Designing a minibinder for a Nostocales cyclase

The target is a cyclase from Nostocales, or possibly one domain of that protein.

Target sequence: MQYLEIVAKVSHRSAEEIYPILCDFDSYPNNSQAVHSVTSQVLSDGRTISTWEVDFRGGVMSWTEEDVFDPSNYTISFNQIEGDVEHFSGQWKIQNQEDDCLILFLAEFDMGIPSLSQILDPIAIQALQENITAIIRGLFGEEVEFLPVQINSSQTQVPDQVSAA

The site combines a hydrophobic surface (Phe56, Met61, Val85, Met111, Ile113, Leu116, Ile119, Leu120 and Ile123) with an acidic stretch (Glu82, Asp84 and Glu86) and a loop bearing Arg57. The binder has 86 residues and meets the site with its first two helices.

Starting binder: GRAERLVRAAERSERHVALFYQILVGEAGKMSKPTRLEAVRKMRVEVRKLRAFVARVRSNPEAGPRLRISFDFDAAERELRRLEAA

The predicted pose of the binder on its target:
Amino acid sequence: MQYLEIVAKVSHRSAEEIYPILCDFDSYPNNSQAVHSVTSQVLSDGRTISTWEVDFRGGVMSWTEEDVFDPSNYTISFNQIEGDVEHFSGQWKIQNQEDDCLILFLAEFDMGIPSLSQILDPIAIQALQENITAIIRGLFGEEVEFLPVQINSSQTQVPDQVSAA
Amino acid sequence: GRAERLVRAAERSERHVALFYQILVGEAGKMSKPTRLEAVRKMRVEVRKLRAFVARVRSNPEAGPRLRISFDFDAAERELRRLEAA
């Protein structure tokens, strides 16, 4: 299991302003070259299912996930149902910080071939980090500041609620 | 049933192998030679395992006709030999 943490600061914006933009998955391909396509559907039981195709080291990574939107806490939790990797789950969280706003992205994933993980998982993590960075910049602009965090070997874990539907 | 489970398992394995193969091919030029050779060796094992599993599923009279595999095993083996020799 590998972990990814990204923290971005968006100046002079509130969580109430940013959260709806982050939730509008349909806009992502128009705002980021990393996202080739995304489609989403609300099921009869209220769950959202989305299918993604993104750039991934010279090709495409694709998966289908369940999404849980919690506007009272400004979170989007996702859990892969099926995809190119064994496991992929995480959470977007937005927090007000004075006149500014933080966007936190925490994820865990497993590429599914343990024999290659030490060599190739670090490359996969970097590719995901580049994609998430590109998404955030595309949605919120070049003034977004990315804050230093530990990636890959971090003790930070995705909360259990992130992996639940 | 069992045939559906075999098909899904093979196609899932193909997705994992294909993604790692894609990463390896795209990043091999940035790796040190020892790291590249270790990755190529391990990837060849995984390609061979998948080929054997796919062959077994194809021989199953219920699962075989349902199997949808697009991974080109021969092209992958040729590319892995090229990366090993580089």

All structures and binding outcomes here come from computational prediction, not measurement. Each variant is made from and compared with the reference, the best design so far, initially the starting binder. Mutations are always in the binder.

1. What happens when His16Val, Glu27Leu and Lys42Thr are combined? Result: Predicted binding is much weaker. In the reference, binder His16 touches target Val85, Glu86 and Ile113, Glu27 forms a salt bridge with target Arg57, and Lys42 hydrogen-bonds to the backbone of target Ser115. Leucine cannot keep that salt bridge, but the variant has no reliable modelled placement, so the cause stays open.

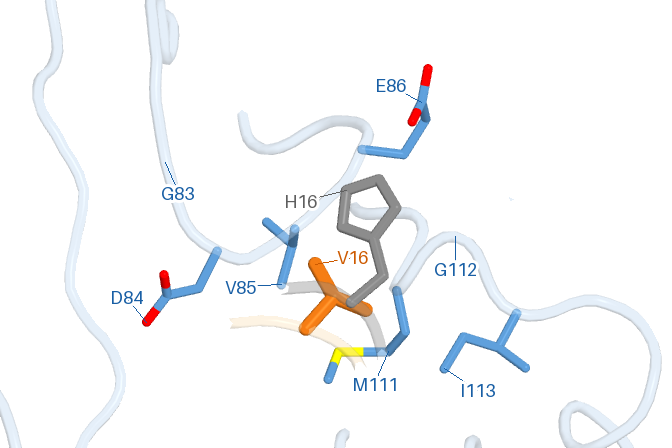
His16Val is shown near target Val85, Glu86 and Ile113, with the old side chain gray, the new one orange and target residues blue. The close-ups each come from a single predicted structure, whose polar contacts are dashed; the text follows the consensus of the predictions, so the two can differ.

2. How does Arg15Asn, in helix 1, affect the design? Result: Predicted affinity is lower. The arginine forms salt bridges with target Glu82 and Asp84 and hydrogen-bonds to Ser62. Asparagine loses these, though it still touches target Asp84 and bonds to the Gly83 backbone, while binder His16 gains a hydrogen bond to target Glu86. A long, positive side chain probably suits this acidic stretch better.

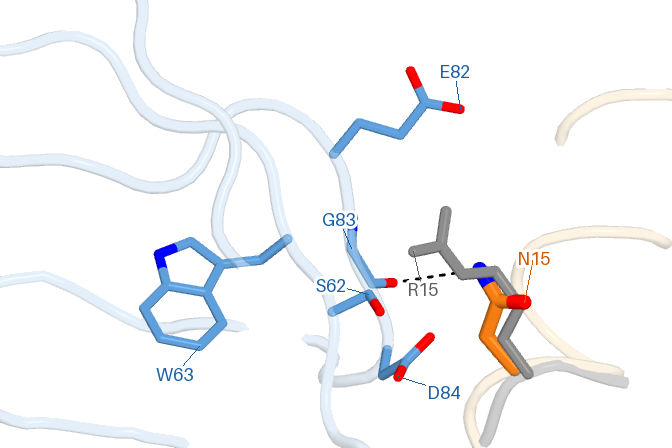
Arg15Asn is shown with target Ser62, Glu82, Gly83 and Asp84.

3. What follows from Arg15Gln, Leu19Lys and Ile23Tyr, all in helix 1? Result: The modelled interface deteriorates sharply, leaving no dependable bound arrangement. In the reference, binder Leu19 and Ile23 both rest against target Phe56. Placing a charge and a bulky ring there could disrupt hydrophobic packing, and glutamine cannot replace the Arg15 salt bridges. These effects cannot be separated.

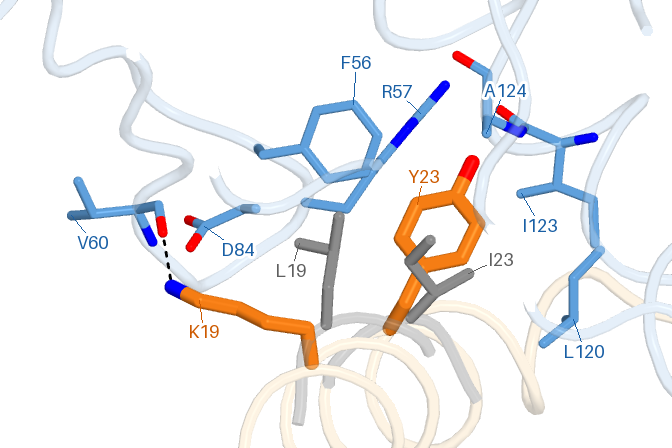
Ile23Tyr and Leu19Lys appear beside target Phe56, Asp84 and Ile123.

4. How do Arg15His, Leu19Met and Ile23Thr fare at the same positions? Result: This combination is expected to hurt. Binder His15 touches target Asp84 but makes no salt bridges, and Met19 lacks leucine's contact with target Met111. Binder Thr23 trades target Phe56 for Leu120, which binder Leu24 now also touches. The lost charge pairing may contribute, as in variant 2, alongside the altered packing.

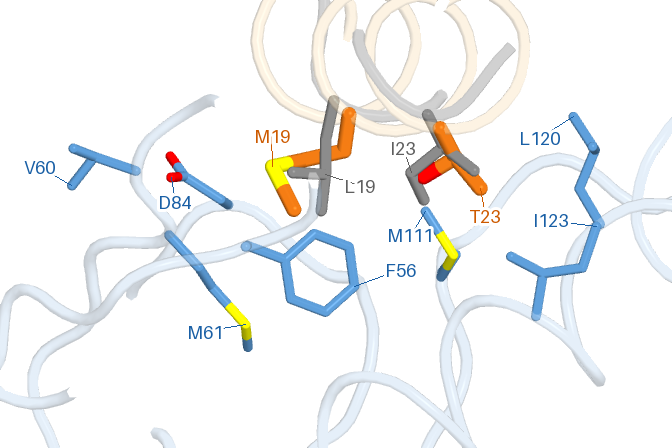
Leu19Met and Ile23Thr are drawn with target Phe56, Met111, Leu120 and Ile123.

5. What does Gly26Ser do in helix 1? Result: Predicted binding is stronger. Glycine makes no consistent target contact, whereas serine lies against target Arg57. The added contact may explain the gain, and replacing a flexible glycine may also steady the helix. This variant becomes the reference, carrying Ser26 forward.

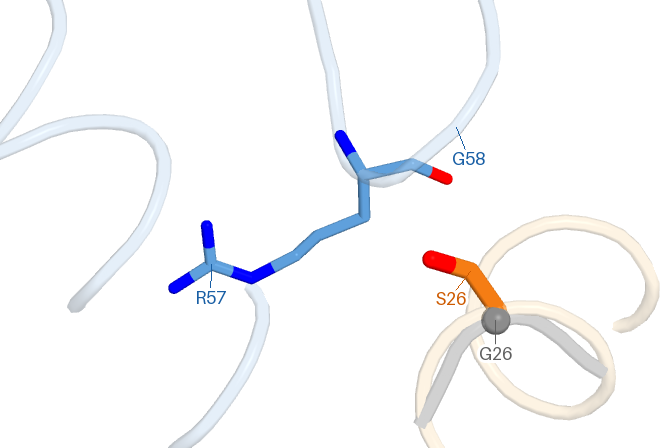
Gly26Ser is shown beside target Arg57 and Gly58.

6. What is the effect of Val17Ser, Ile23Trp and Lys42His? Result: Predicted affinity is far lower. In the reference, binder Val17 touches target Ile113, Ile23 meets target Phe56 and Ile123, and Lys42 meets target Ser115 and Leu116. The variant cannot be placed with confidence. Tryptophan, like tyrosine earlier, may be too large for position 23, although neither is tested alone.

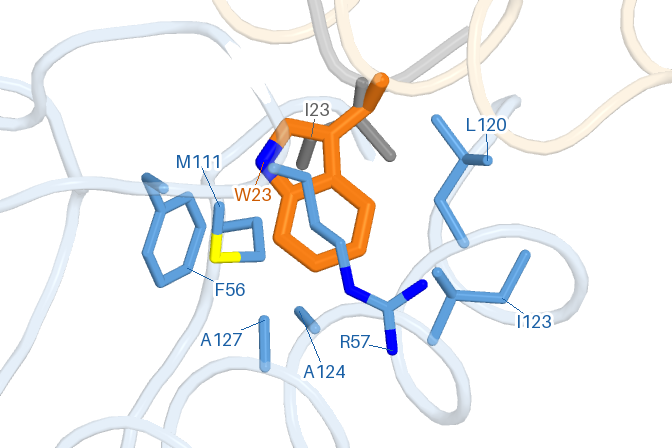
Ile23Trp appears with target Phe56, Leu120 and Ile123.

7. How does the design respond to Arg8Gly in helix 1 with Glu38Leu and Glu46Gln in helix 2? Result: Predicted binding is about the same. Position 8 has no lasting target contact either way. Binder Leu38 still touches target Ile119, and Gln46 keeps the contact with target Ile113 and the hydrogen bond to Ser115, suggesting neither glutamate's charge is essential. Elsewhere, binder Arg12 loses its salt bridge to target Glu86, and Lys42 exchanges its backbone hydrogen bond for contact with target Ile119. The reference stays.

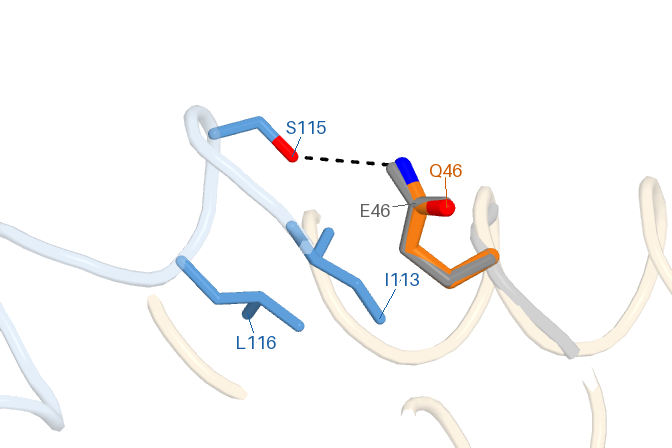
Glu46Gln is drawn with target Ile113, Ser115 and Leu116.

8. What does His16Ile do alone? Result: Predicted affinity is essentially unchanged. Isoleucine keeps contact with target Val85 and Ile113 and adds Gly112, but gives up histidine's contact and backbone hydrogen bond with Glu86. Nearby, binder Thr35 gains contact with target Ile119, while Val17 loses target Ile113. Such gains and losses may cancel, and the variant is not kept.

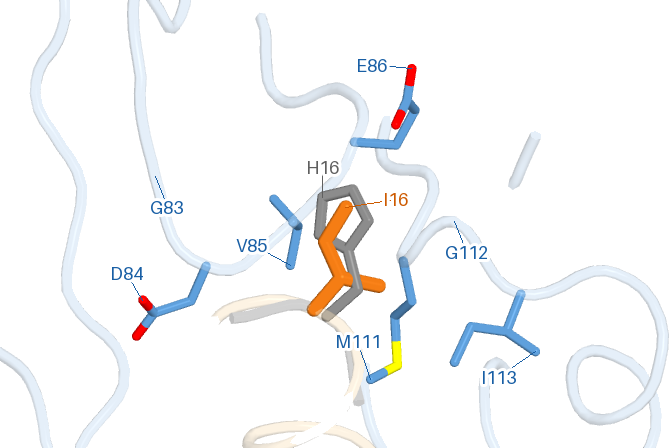
His16Ile is shown with target Val85, Glu86, Gly112 and Ile113.

9. How does Lys42Asn, in helix 2, compare with the reference? Result: The modelled interface holds roughly level. Asparagine preserves the hydrogen bond to the target Ser115 backbone but leaves Leu116, which binder Glu46 now touches. Binder Arg12 again loses its salt bridge to target Glu86, suggesting that this pairing is dispensable. Lys42 is retained.

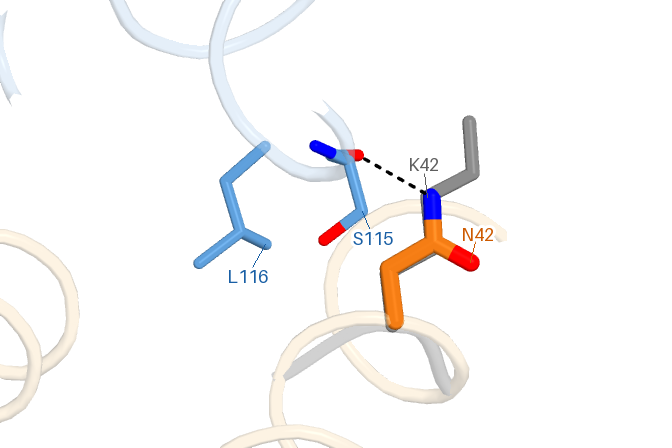
Lys42Asn appears beside target Ser115 and Leu116.

10. What happens with Leu19Thr? Result: Predicted binding is weaker. Leucine reaches target Phe56, Met61, Asp84 and Met111, while threonine reaches only Phe56 and Met111. The shorter, more polar side chain probably fills this largely hydrophobic space less well.

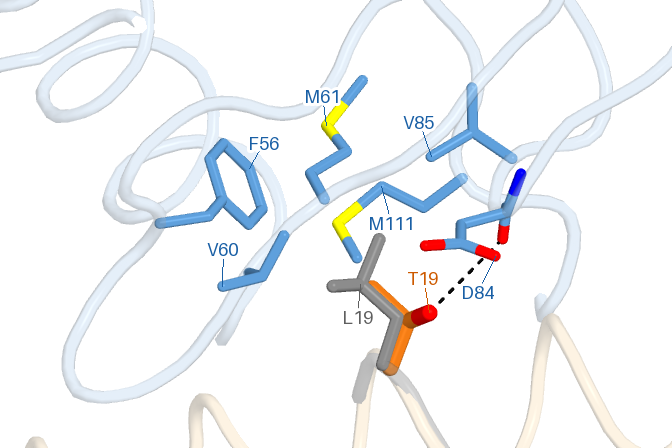
Leu19Thr is drawn among target Phe56, Met61, Asp84 and Met111.

11. What comes of combining His16Ile, Phe20Met and Ile23Val? Result: The modelled interface improves. Binder Ile16 sits as in variant 8, Met20 keeps phenylalanine's contacts with target Met111, Ile113, Leu116 and Leu120, and Val23 still meets target Phe56 and Ile123. Binder Arg12 gains a hydrogen bond to the target Glu86 backbone. His16Ile alone makes little difference, so the gain probably needs at least one companion mutation, but the similar contacts do not explain it clearly. All three enter the new reference.

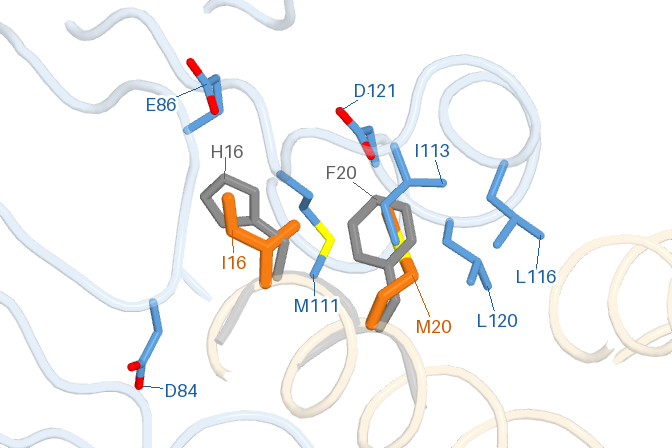
His16Ile and Phe20Met are shown with target Glu86, Met111, Ile113, Leu116 and Leu120.

12. How does Lys42Leu affect the design? Result: There is little change in predicted affinity. Leucine lies against target Ser115 and Leu116, as lysine does, but cannot make the side-chain hydrogen bond to the Ser115 backbone. With variant 9, this suggests that neither the bond nor the charge is required. The mutation is not carried forward.

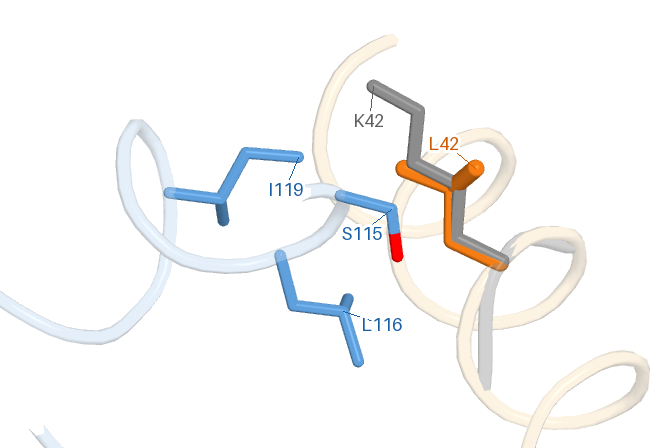
Lys42Leu appears with target Ser115, Leu116 and Ile119.

13. What follows from Arg15Glu, Glu38Arg and Lys42Thr? Result: These mutations are expected to hurt greatly. Binder Glu15 loses the salt bridges to target Glu82 and Asp84 and the bond to Ser62, and brings a negative charge close to Asp84. Binder Arg12 swaps its salt bridge for backbone bonds to target Gly83 and Val85. Positions 38 and 42 keep their packing partners, though Thr42 loses the hydrogen bond. Charge reversal at position 15 is the likeliest cause, but it is not isolated.

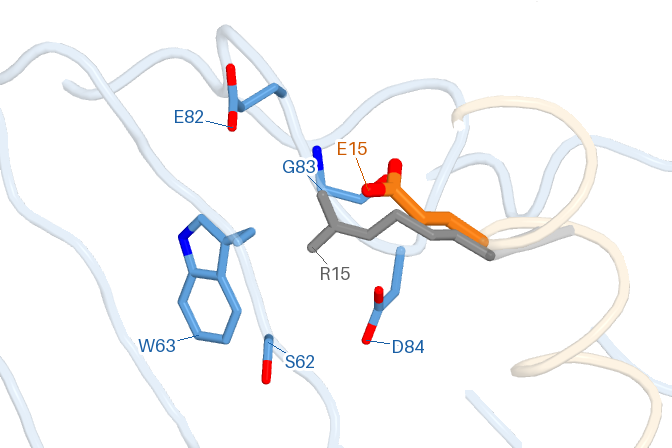
Arg15Glu is drawn beside target Ser62, Glu82 and Asp84.

14. How do Leu19Phe, Met31Val and Glu46Ile fare together? Result: Predicted binding is far weaker, and no trustworthy complex emerges. Phenylalanine may crowd the space leucine fills by target Phe56, Met61 and Met111. Isoleucine cannot reproduce the hydrogen bond from binder Glu46 to target Ser115. Met31, in a binder loop, only grazes the target in the reference. Each mutation's share is unknown.

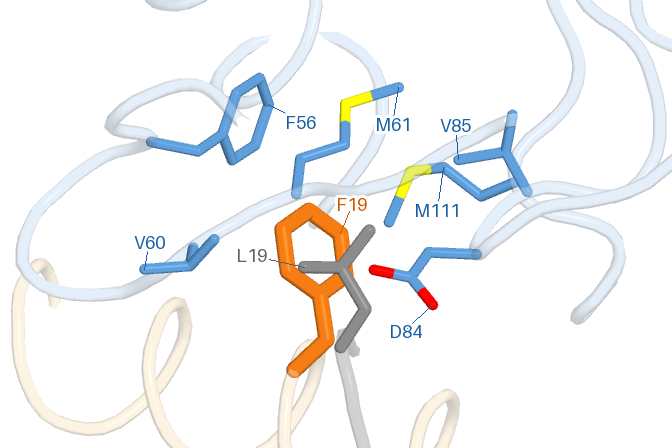
Leu19Phe is shown among target Phe56, Met61 and Met111.

15. What is the effect of Met20Asn, Leu24Phe and Pro34Glu? Result: Predicted affinity is higher. Binder Asn20 loses target Leu116 but keeps Met111, Ile113 and Leu120, adding a hydrogen bond to the Met111 backbone. Binder Phe24 touches target Leu120 as leucine does. Position 34 makes no regular target contact, though removing proline could alter helix 2. Binder Gln22 also gains contact with target Gly58 and backbone bonds to Arg57 and Val60. The new hydrogen bonds may help, but no single mutation can take the credit. This variant becomes the reference.

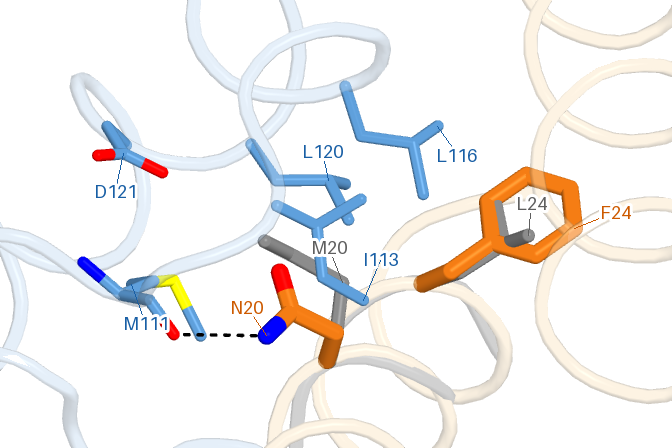
Met20Asn and Leu24Phe appear with target Met111, Ile113, Leu116 and Leu120.

The best design overall is variant 15, carrying His16Ile, Phe20Asn, Ile23Val, Leu24Phe, Gly26Ser and Pro34Glu relative to the start. Its predicted binding is far stronger than the starting binder's, and its interface is modelled with confidence.

Final binder: GRAERLVRAAERSERIVALNYQVFVSEAGKMSKETRLEAVRKMRVEVRKLRAFVARVRSNPEAGPRLRISFDFDAAERELRRLEAA

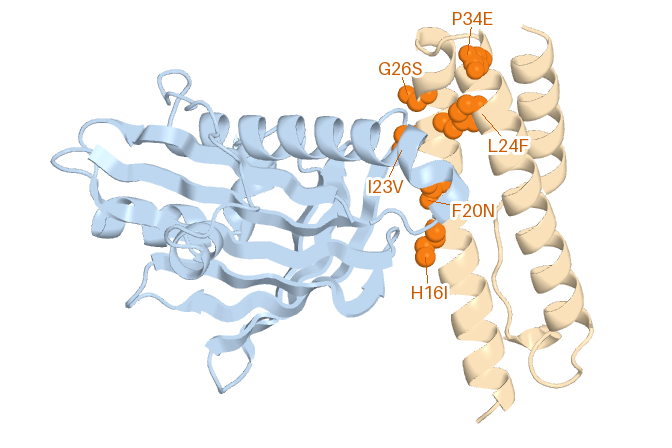
The whole final complex is shown with the target pale blue, the binder pale orange and the side chains that differ from the start as orange spheres.

The predictions favor a binder whose first helix carries most of the interface. The clearest preferences are arginine at position 15, facing target Glu82 and Asp84; leucine at 19, against target Phe56, Met61 and Met111; and serine over glycine at 26, beside target Arg57. In combination, they also favor isoleucine at 16, a compact hydrophobic residue at 23, and asparagine at 20 for backbone hydrogen bonding, alongside phenylalanine at 24. Binder Gln22 and Glu27 make polar contacts with the target's Arg57 loop, though neither is tested alone.

Helix 2 covers target Ser115, Leu116 and Ile119 and appears more tolerant, accepting lysine, asparagine or leucine at position 42. The predictions argue against removing or reversing the charge at 15 and against a short polar residue at 19. On the weaker evidence of combined mutations, they also disfavor lysine at 19 and aromatic rings at 19 or 23.